Student: The target is a response regulator from Bacteroidota, possibly just one domain of it: MKQILVVDDEKLVREGIQEALADEGYAVYTASNGNEAIKALQVFVPDVIITDIIMPEADGIEVLLHAKKLQPKPRIIAISGGGRISANDHLATARKLGADVILTKPFSIETLLEAIEKQ

The starting binder is a nanobody, numbered sequentially rather than by an antibody scheme: QVQLVESGGGLVQAGGSLRLSCAASERTSRFNAMGWFRQAPGKEREFVAAIGIISGSTDYADSVKGRFTISRDNNKNTISLQMNSLKPEDTAVYYCAALSFFGSGRPLENYDHWGQGTQVTVSS

Folding the sequences together gives this model.
């Protein structure tokens, strides 16, 4: 059973993804900010991290940088709200820093499942 | 196509209460979120409240927090907005909206289904 950590400061997005992926048979854990996510990563290594990179404290890039050091390295899916120039800059930074997939909100469950499983 | 129909609007005195309802033509379990937006004359449509359809998680605009309560009745494909302690500045057309995708519930551009709206008028 793949273990997935979902990091997003918006409760509706975080819990919506958690519920949908749990229905697909994944073990899903959540964090509402980067500090919570990094603490979780100290006690387990997920197979996949789904993290919003635009959060109030700019925590998503820090989560990505921490995740890259994990062994084995999890698949990293970076997401954002999209539409603003600053959002595009953060996504480009996430890709340069090694995010495996970039998704712009809003996105479908089908797009998310493809991002999780397609290598 | 899913159709959303609002009801429950009307005229109420300041300090009073109203309950809005929104009925969806299909099962609401196909949506990630549903919510309420409002538009006063001459102003932009603004976020009021949203509810996660499966999780039940809620989010509220600061201007209505503590006064408004959004809820869902899964058996009836409806969401409701209980509006208490109404103020004249709450006067607006209230729109029900639904979001089929994962995304923020606050930007109106993320919602892919909209109702026709119901008028709420709060007299002083």
């Amino acid at each position: 059973m793949k273990q997935i950590l979902v990091v997003d400061d918006e409760k509706l997005v975080r819990e919506g993804i958690q519920e949908a992926l749990a229905d697909e048979g994944y073990a899903v854990y959540t964090a509402s900010n980067g500090n919570e996510a990094i603490k979780a990563l100290q006690v387990f290594v997920p197979d996949v991290i789904i993290t919003d990179i635009i959060m109030p404290e700019a925590d998503g890039i820090e989560v990505l940088l921490h995740a890259k050091k994990l062994q084995p390295k999890p698949r990293i899916i970076a997401i954002s709200g999209g539409g603003r120039i600053s959002a595009n800059d953060h996504l480009a930074t996430a890709r340069k820093l090694g995010a495996d997939v970039i998704l712009t909100k809003p996105f479908s469950i089908e797009t998310l499942l493809e991002a999780i499983e397609k290598q | 196509q899913v159709q959303l129909v609002e009801s429950g609007g009307g005229l109420v005195q300041a300090g009073g209460s109203l309950r809005l309802s929104c009925a969806a033509s299909e099962r609401t379990s196909r949506f990630n979120a549903m919510g309420w937006f409002r538009q006063a004359p001459g102003k932009e449509r603004e976020f009021v409240a949203a509810i996660g359809i499966i999780s039940g998680s809620t989010d509220y605009a600061d201007s209505v927090k503590g006064r408004f309560t959004i809820s869902r009745d899964n058996n009836k494909n409806t969401i409701s907005l209980q509006m208490n302690s109404l103020k004249p500045e709450d006067t607006a057309v209230y729109y029900c909206a639904a979001l089929s995708f994962f995304g923020s519930g606050r930007p109106l551009e993320n919602y892919d289904h909209w109702g026709q709206g119901t008028q709420v008028t709060v007299s002083s």

How does it sit?

Tutor: Every structure and binding change here is computed, not measured. In the binder's CDR2, I54 lies against target E19, while S57 rests on K11 and hydrogen-bonds to E15. In CDR3, F101 covers target P106, F107 and S108. F102 nestles among G16, I17, A20, F107, S108, I109 and L112, with a backbone-to-backbone hydrogen bond to F107. Binder S104 hydrogen-bonds to E10, and N110 leans on P106.

Student: S57L replaces the serine beside target K11 and E15. Is it an upgrade?

Tutor: No, it's a large predicted downgrade, with no reliable pose. Leucine has no hydroxyl to offer E15, which may be why.

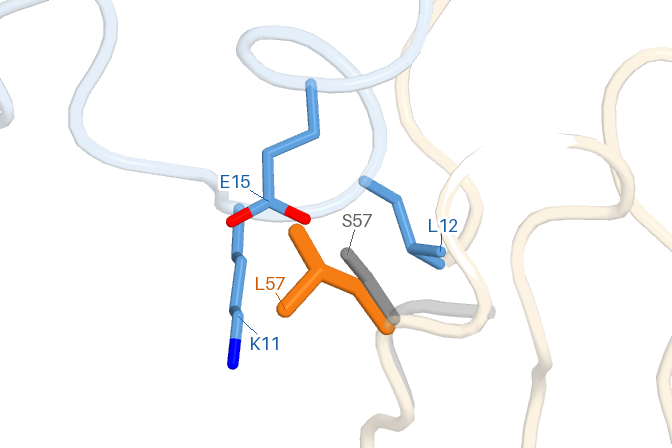
S57L laid onto the earlier pose near target K11, L12 and E15, with the old side chain gray, the new one orange and target residues blue. The close-ups each come from a single predicted structure, whose polar contacts are dashed; a bond that most other predictions lack is treated as absent in the text.

Student: Does F101E, changing the ring over target P106, F107 and S108, make the binder stickier?

Tutor: Yes, it's predicted to be stickier, and becomes the current lead. Glutamate touches the same three residues, so the contacts don't explain the gain, but the ring seems dispensable.

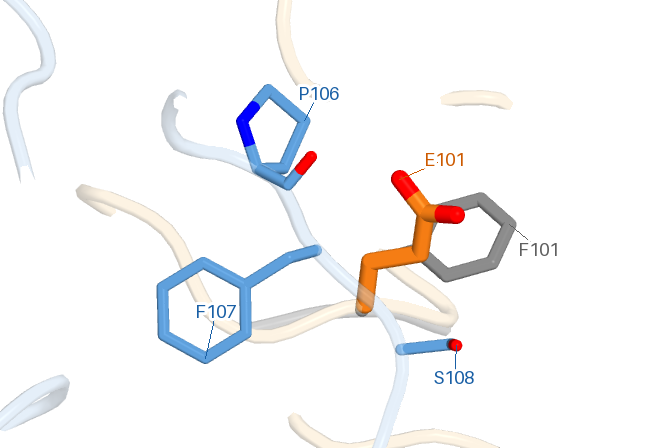
F101E beside target P106, F107 and S108.

Student: In G52I/I53V/E101K/N110G, G52 grazes target L12, I53 has no lasting contact, and E101 and N110 both meet P106. Does it compromise recognition?

Tutor: Yes, predicted recognition is badly compromised, and the pose is uncertain. Bulk at 52 or the charge reversal at 101 could be responsible, but this mutant can't separate them.

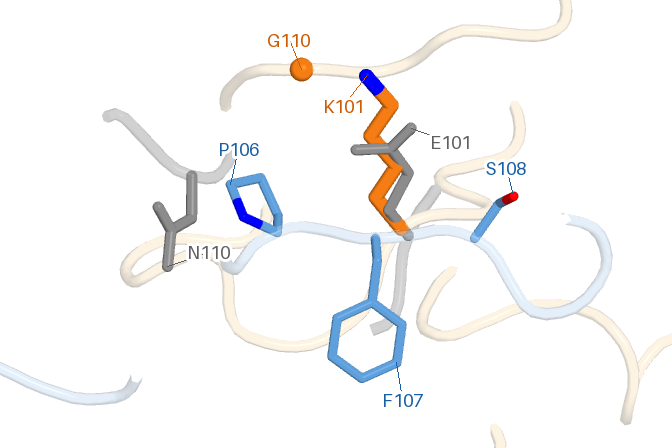
E101K and N110G near target P106, F107 and S108.

Student: I54G removes the side chain lying against target E19. Is binding tighter or looser?

Tutor: Neither; it's predicted to bind about as well. Glycine hardly reaches E19, so that packing probably contributes little. The current lead keeps I54.

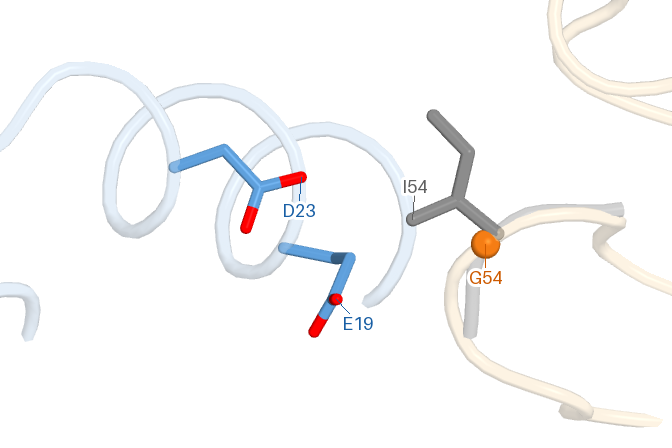
I54G near target E19 and D23.

Student: A50L/I54N/E101I/F102Y changes a light touch on target L12, the E19 contact, and both residues against F107. Is it an upgrade?

Tutor: No, it's a steep downgrade in the prediction. No dependable pose emerges, and the blame can't be assigned to one mutation.

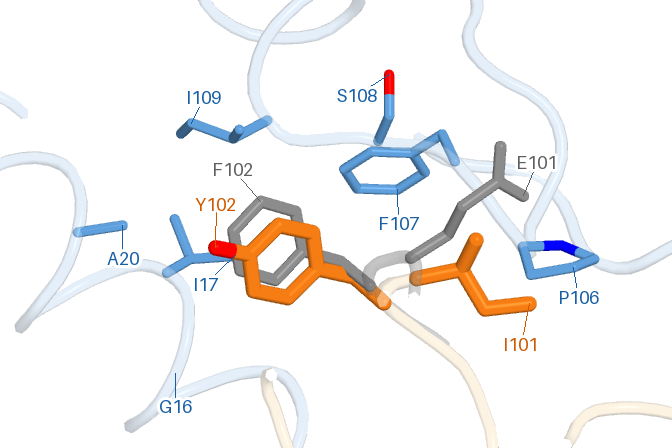
F102Y and E101I near target G16, I17, A20, P106 and F107.

Student: Does G52L, at the glycine skimming target L12, make it stickier?

Tutor: No, it's predicted to be far less sticky, without a settled pose. There may be no room for a large side chain, or the loop may need glycine's flexibility.

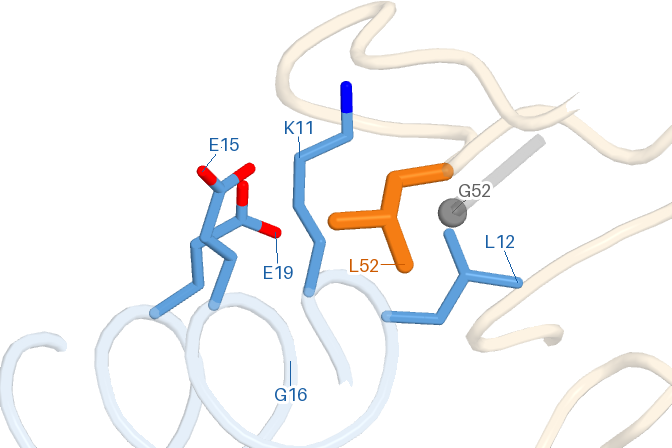
G52L near target K11, L12, E15, G16 and E19.

Student: With E101 in place, S57 still touches target K11 and bonds to E15. Does S57L compromise recognition in this background?

Tutor: Yes, modelled recognition suffers heavily. This time there is a pose: leucine lies against K11 and E15, but the hydrogen bond is gone. Greasy contact seems a poor substitute beside these charged residues.

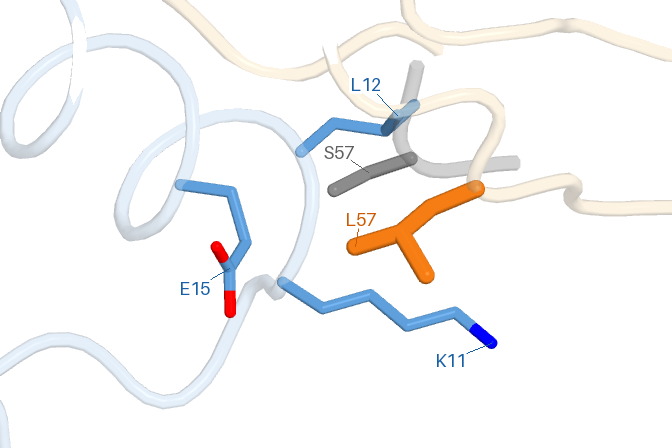
S57L beside target K11, L12 and E15.

Student: F102Y alone adds a hydroxyl to the ring sitting between target I17, A20, I109 and L112. Tighter or looser?

Tutor: Looser, by prediction. Tyrosine keeps the backbone bond to F107 but loses L112, while binder I54 lets go of E19 and E101 of S108. A longer, polar-tipped ring probably fits this hydrophobic patch poorly.

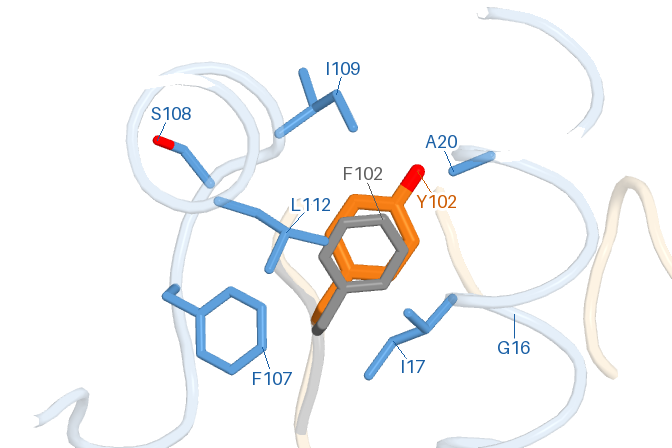
F102Y among target G16, I17, A20, F107, I109 and L112.

Student: In I51T/G52D/G103R/S104G, I51 and G52 brush target L12, G103 brushes V13, K105 and P106, and S104 bonds to E10. Is it an upgrade?

Tutor: No, it's a major predicted downgrade, with no trustworthy pose. Two glycines gain charged side chains and the hydroxyl for E10 disappears; any of these could matter.

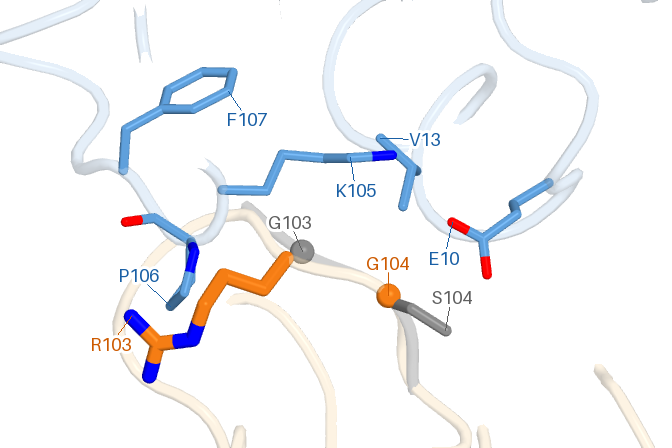
G103R and S104G laid onto the earlier pose near target E10, V13, K105, P106 and F107.

Student: Does G103P, at that glycine just reaching target V13, K105 and P106, make it stickier?

Tutor: No, the model makes it much less sticky and can't place it with confidence. Proline restricts the backbone, possibly disturbing the neighboring bond from F102 to target F107.

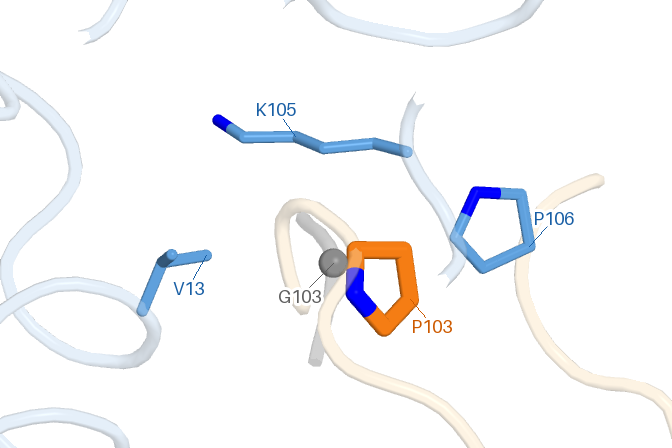
G103P near target V13, K105 and P106.

Student: F102L shrinks the residue in the hydrophobic patch around target I17, F107 and I109. Does it compromise recognition?

Tutor: No, predicted recognition improves, and the current lead now carries F101E/F102L. Leucine keeps G16, I17, A20, F107, I109 and the backbone bond. It gives up L112 and S108, and binder E101 also leaves S108. Lost contacts don't explain a gain, but together with tyrosine this suggests that a compact, nonpolar side chain fits best.

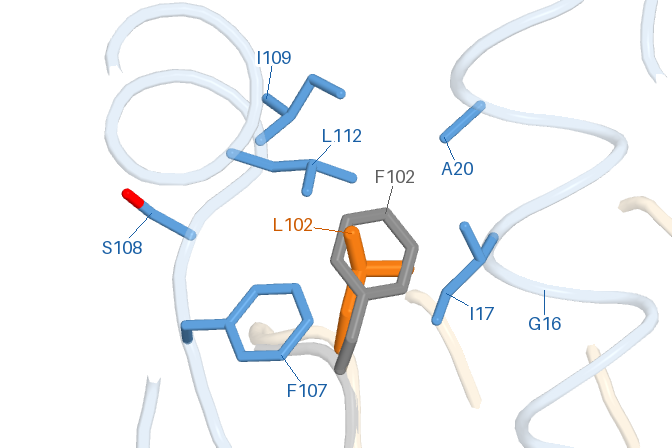
F102L among target G16, I17, A20, F107, I109 and L112.

Student: In A50V/S55Q/S57V/G105D, binder A50 and G105 graze target L12, S55 rests on E15, and S57 touches K11 and bonds to E15. Tighter or looser?

Tutor: Far looser in the model, with the pose unresolved. Losing the hydroxyl at 57 fits the leucine results, though the other mutations may contribute.

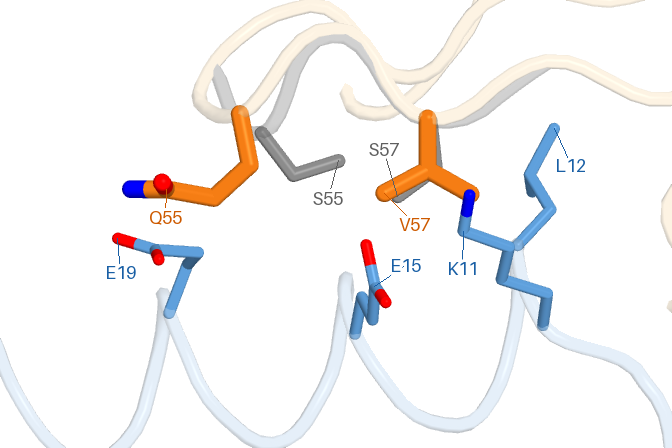
S57V and S55Q laid onto the earlier pose near target K11, L12, E15 and E19.

Student: In T28I/I53R/I54G/G105A, T28 in CDR1 and I53 have no stable contact, while I54 just reaches target E19 and G105 just reaches L12. Is it an upgrade?

Tutor: Yes, it's a predicted upgrade, and all four join the current lead. R53 forms a salt bridge with target D23, and G54 makes a backbone hydrogen bond to E19. Binder S55 trades packing on E15 for a hydrogen bond to it, plus a backbone bond to E19. E101 regains S108, and binder A33 leaves L12. I28 stays clear of the target, and A105 only skims L12.

Polar partners for this acidic helix are a plausible explanation, but no single mutation can take the credit. I54G alone made little difference earlier.

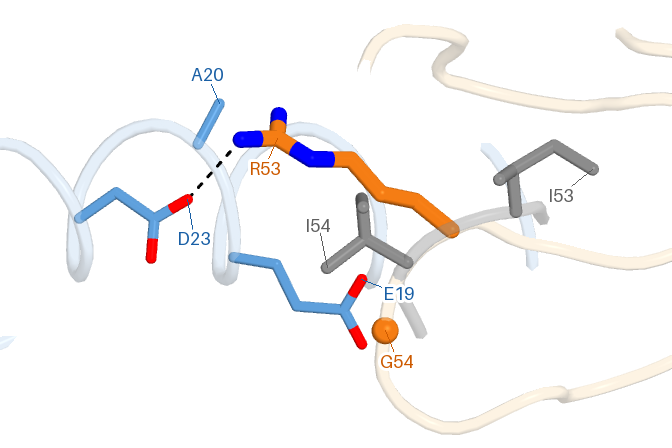
I53R and I54G beside target E19, A20 and D23.

Student: In this lead, S57 again rests on target K11 and bonds to E15. Does S57L make it stickier?

Tutor: No, it's predicted to be less sticky. Leucine touches E15 but loses the hydrogen bond and K11. The drop is milder than before, perhaps because CDR2 now has other anchors.

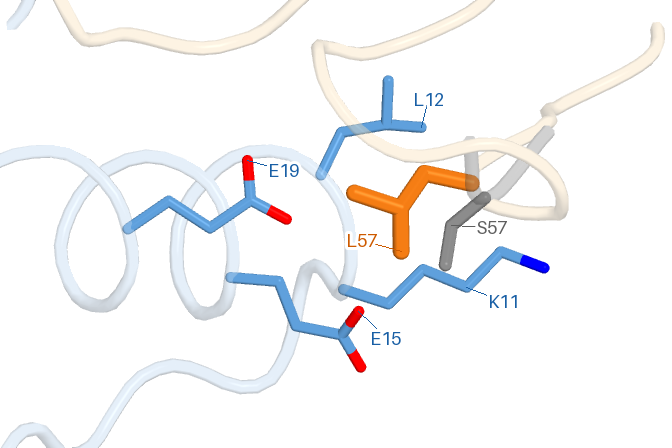
S57L near target K11, L12, E15 and E19.

Student: E101I/G103W/S104H/A105Y alters the binder's contact with target P106 through S108, its bond to E10, and its light touches on V13, K105, P106 and L12. Does it compromise recognition?

Tutor: Yes, severely in the prediction, and no convincing pose remains. Three small residues become bulky together, which may crowd CDR3 out of place.

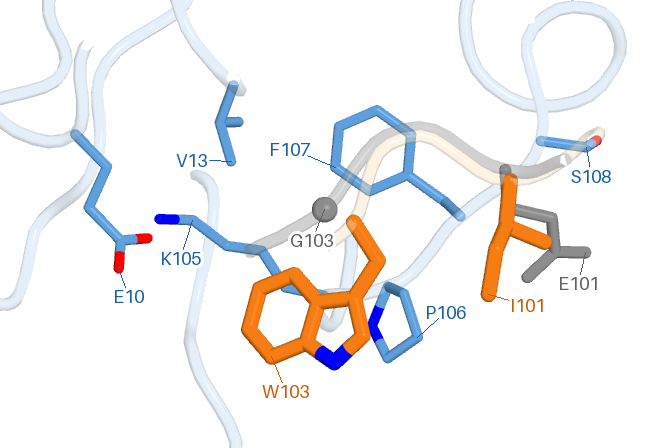
E101I and G103W near target E10, V13, K105, P106, F107 and S108.

Student: G54A adds a methyl where the binder's backbone bonds to target E19. Tighter or looser?

Tutor: Neither; predicted binding is about the same, so G54 stays. Alanine keeps that bond. Binder S55 loses both its hydrogen bonds and S57 leaves K11, which suggests that those contacts aren't essential.

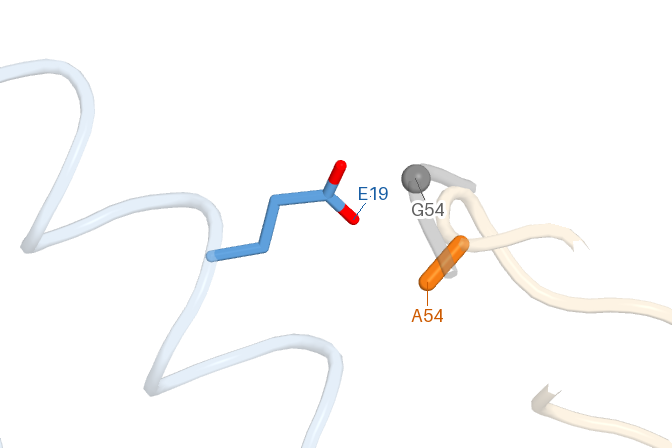
G54A beside target E19.

Student: S29D changes a CDR1 serine with no persistent target contact. Is it an upgrade?

Tutor: No, it's a sideways move in the model, and isn't kept. Aspartate finds no partner either, probably because it is too far away.

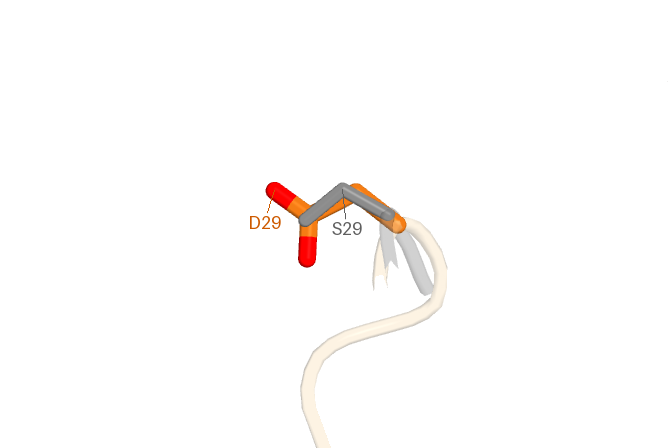
S29D, with no target residue close enough to draw.

Student: Which design is best overall?

Tutor: The one carrying T28I/I53R/I54G/F101E/F102L/G105A, which has a confidently modelled interface and far better predicted binding than the start: QVQLVESGGGLVQAGGSLRLSCAASERISRFNAMGWFRQAPGKEREFVAAIGRGSGSTDYADSVKGRFTISRDNNKNTISLQMNSLKPEDTAVYYCAALSELGSARPLENYDHWGQGTQVTVSS

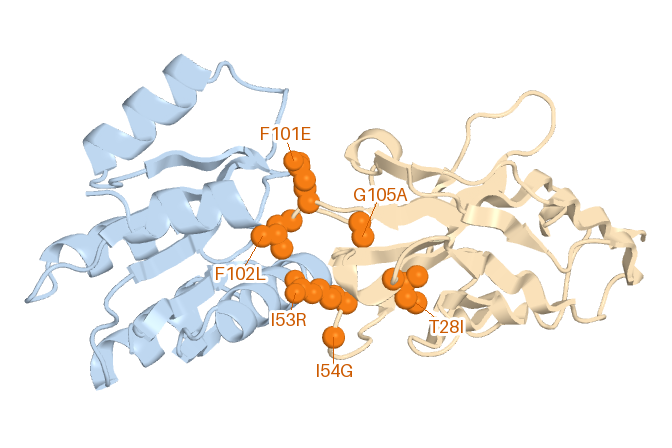
The whole final complex, with the target pale blue, the binder pale orange and side chains that differ from the start as orange spheres.

Student: What does this target want from a binder?

Tutor: The predictions favor a compact hydrophobic residue at binder position 102, tucked against target G16, I17, F107 and I109 with its backbone bonded to F107. Leucine beats phenylalanine, which beats tyrosine. Next door, glutamate is preferred to phenylalanine at 101. The best design also retains S104 for target E10 and N110 for P106, though neither was changed alone.

Along the acidic helix, they favor polar partners, most clearly serine at 57 for E15. R53 pairing with D23, and a small residue at 54 bonding to E19, belong to a successful combination whose parts remain unseparated.

Avoid leucine at 57, and keep the glycines at 52 and 103, where every mutant that replaced either was predicted to bind far worse.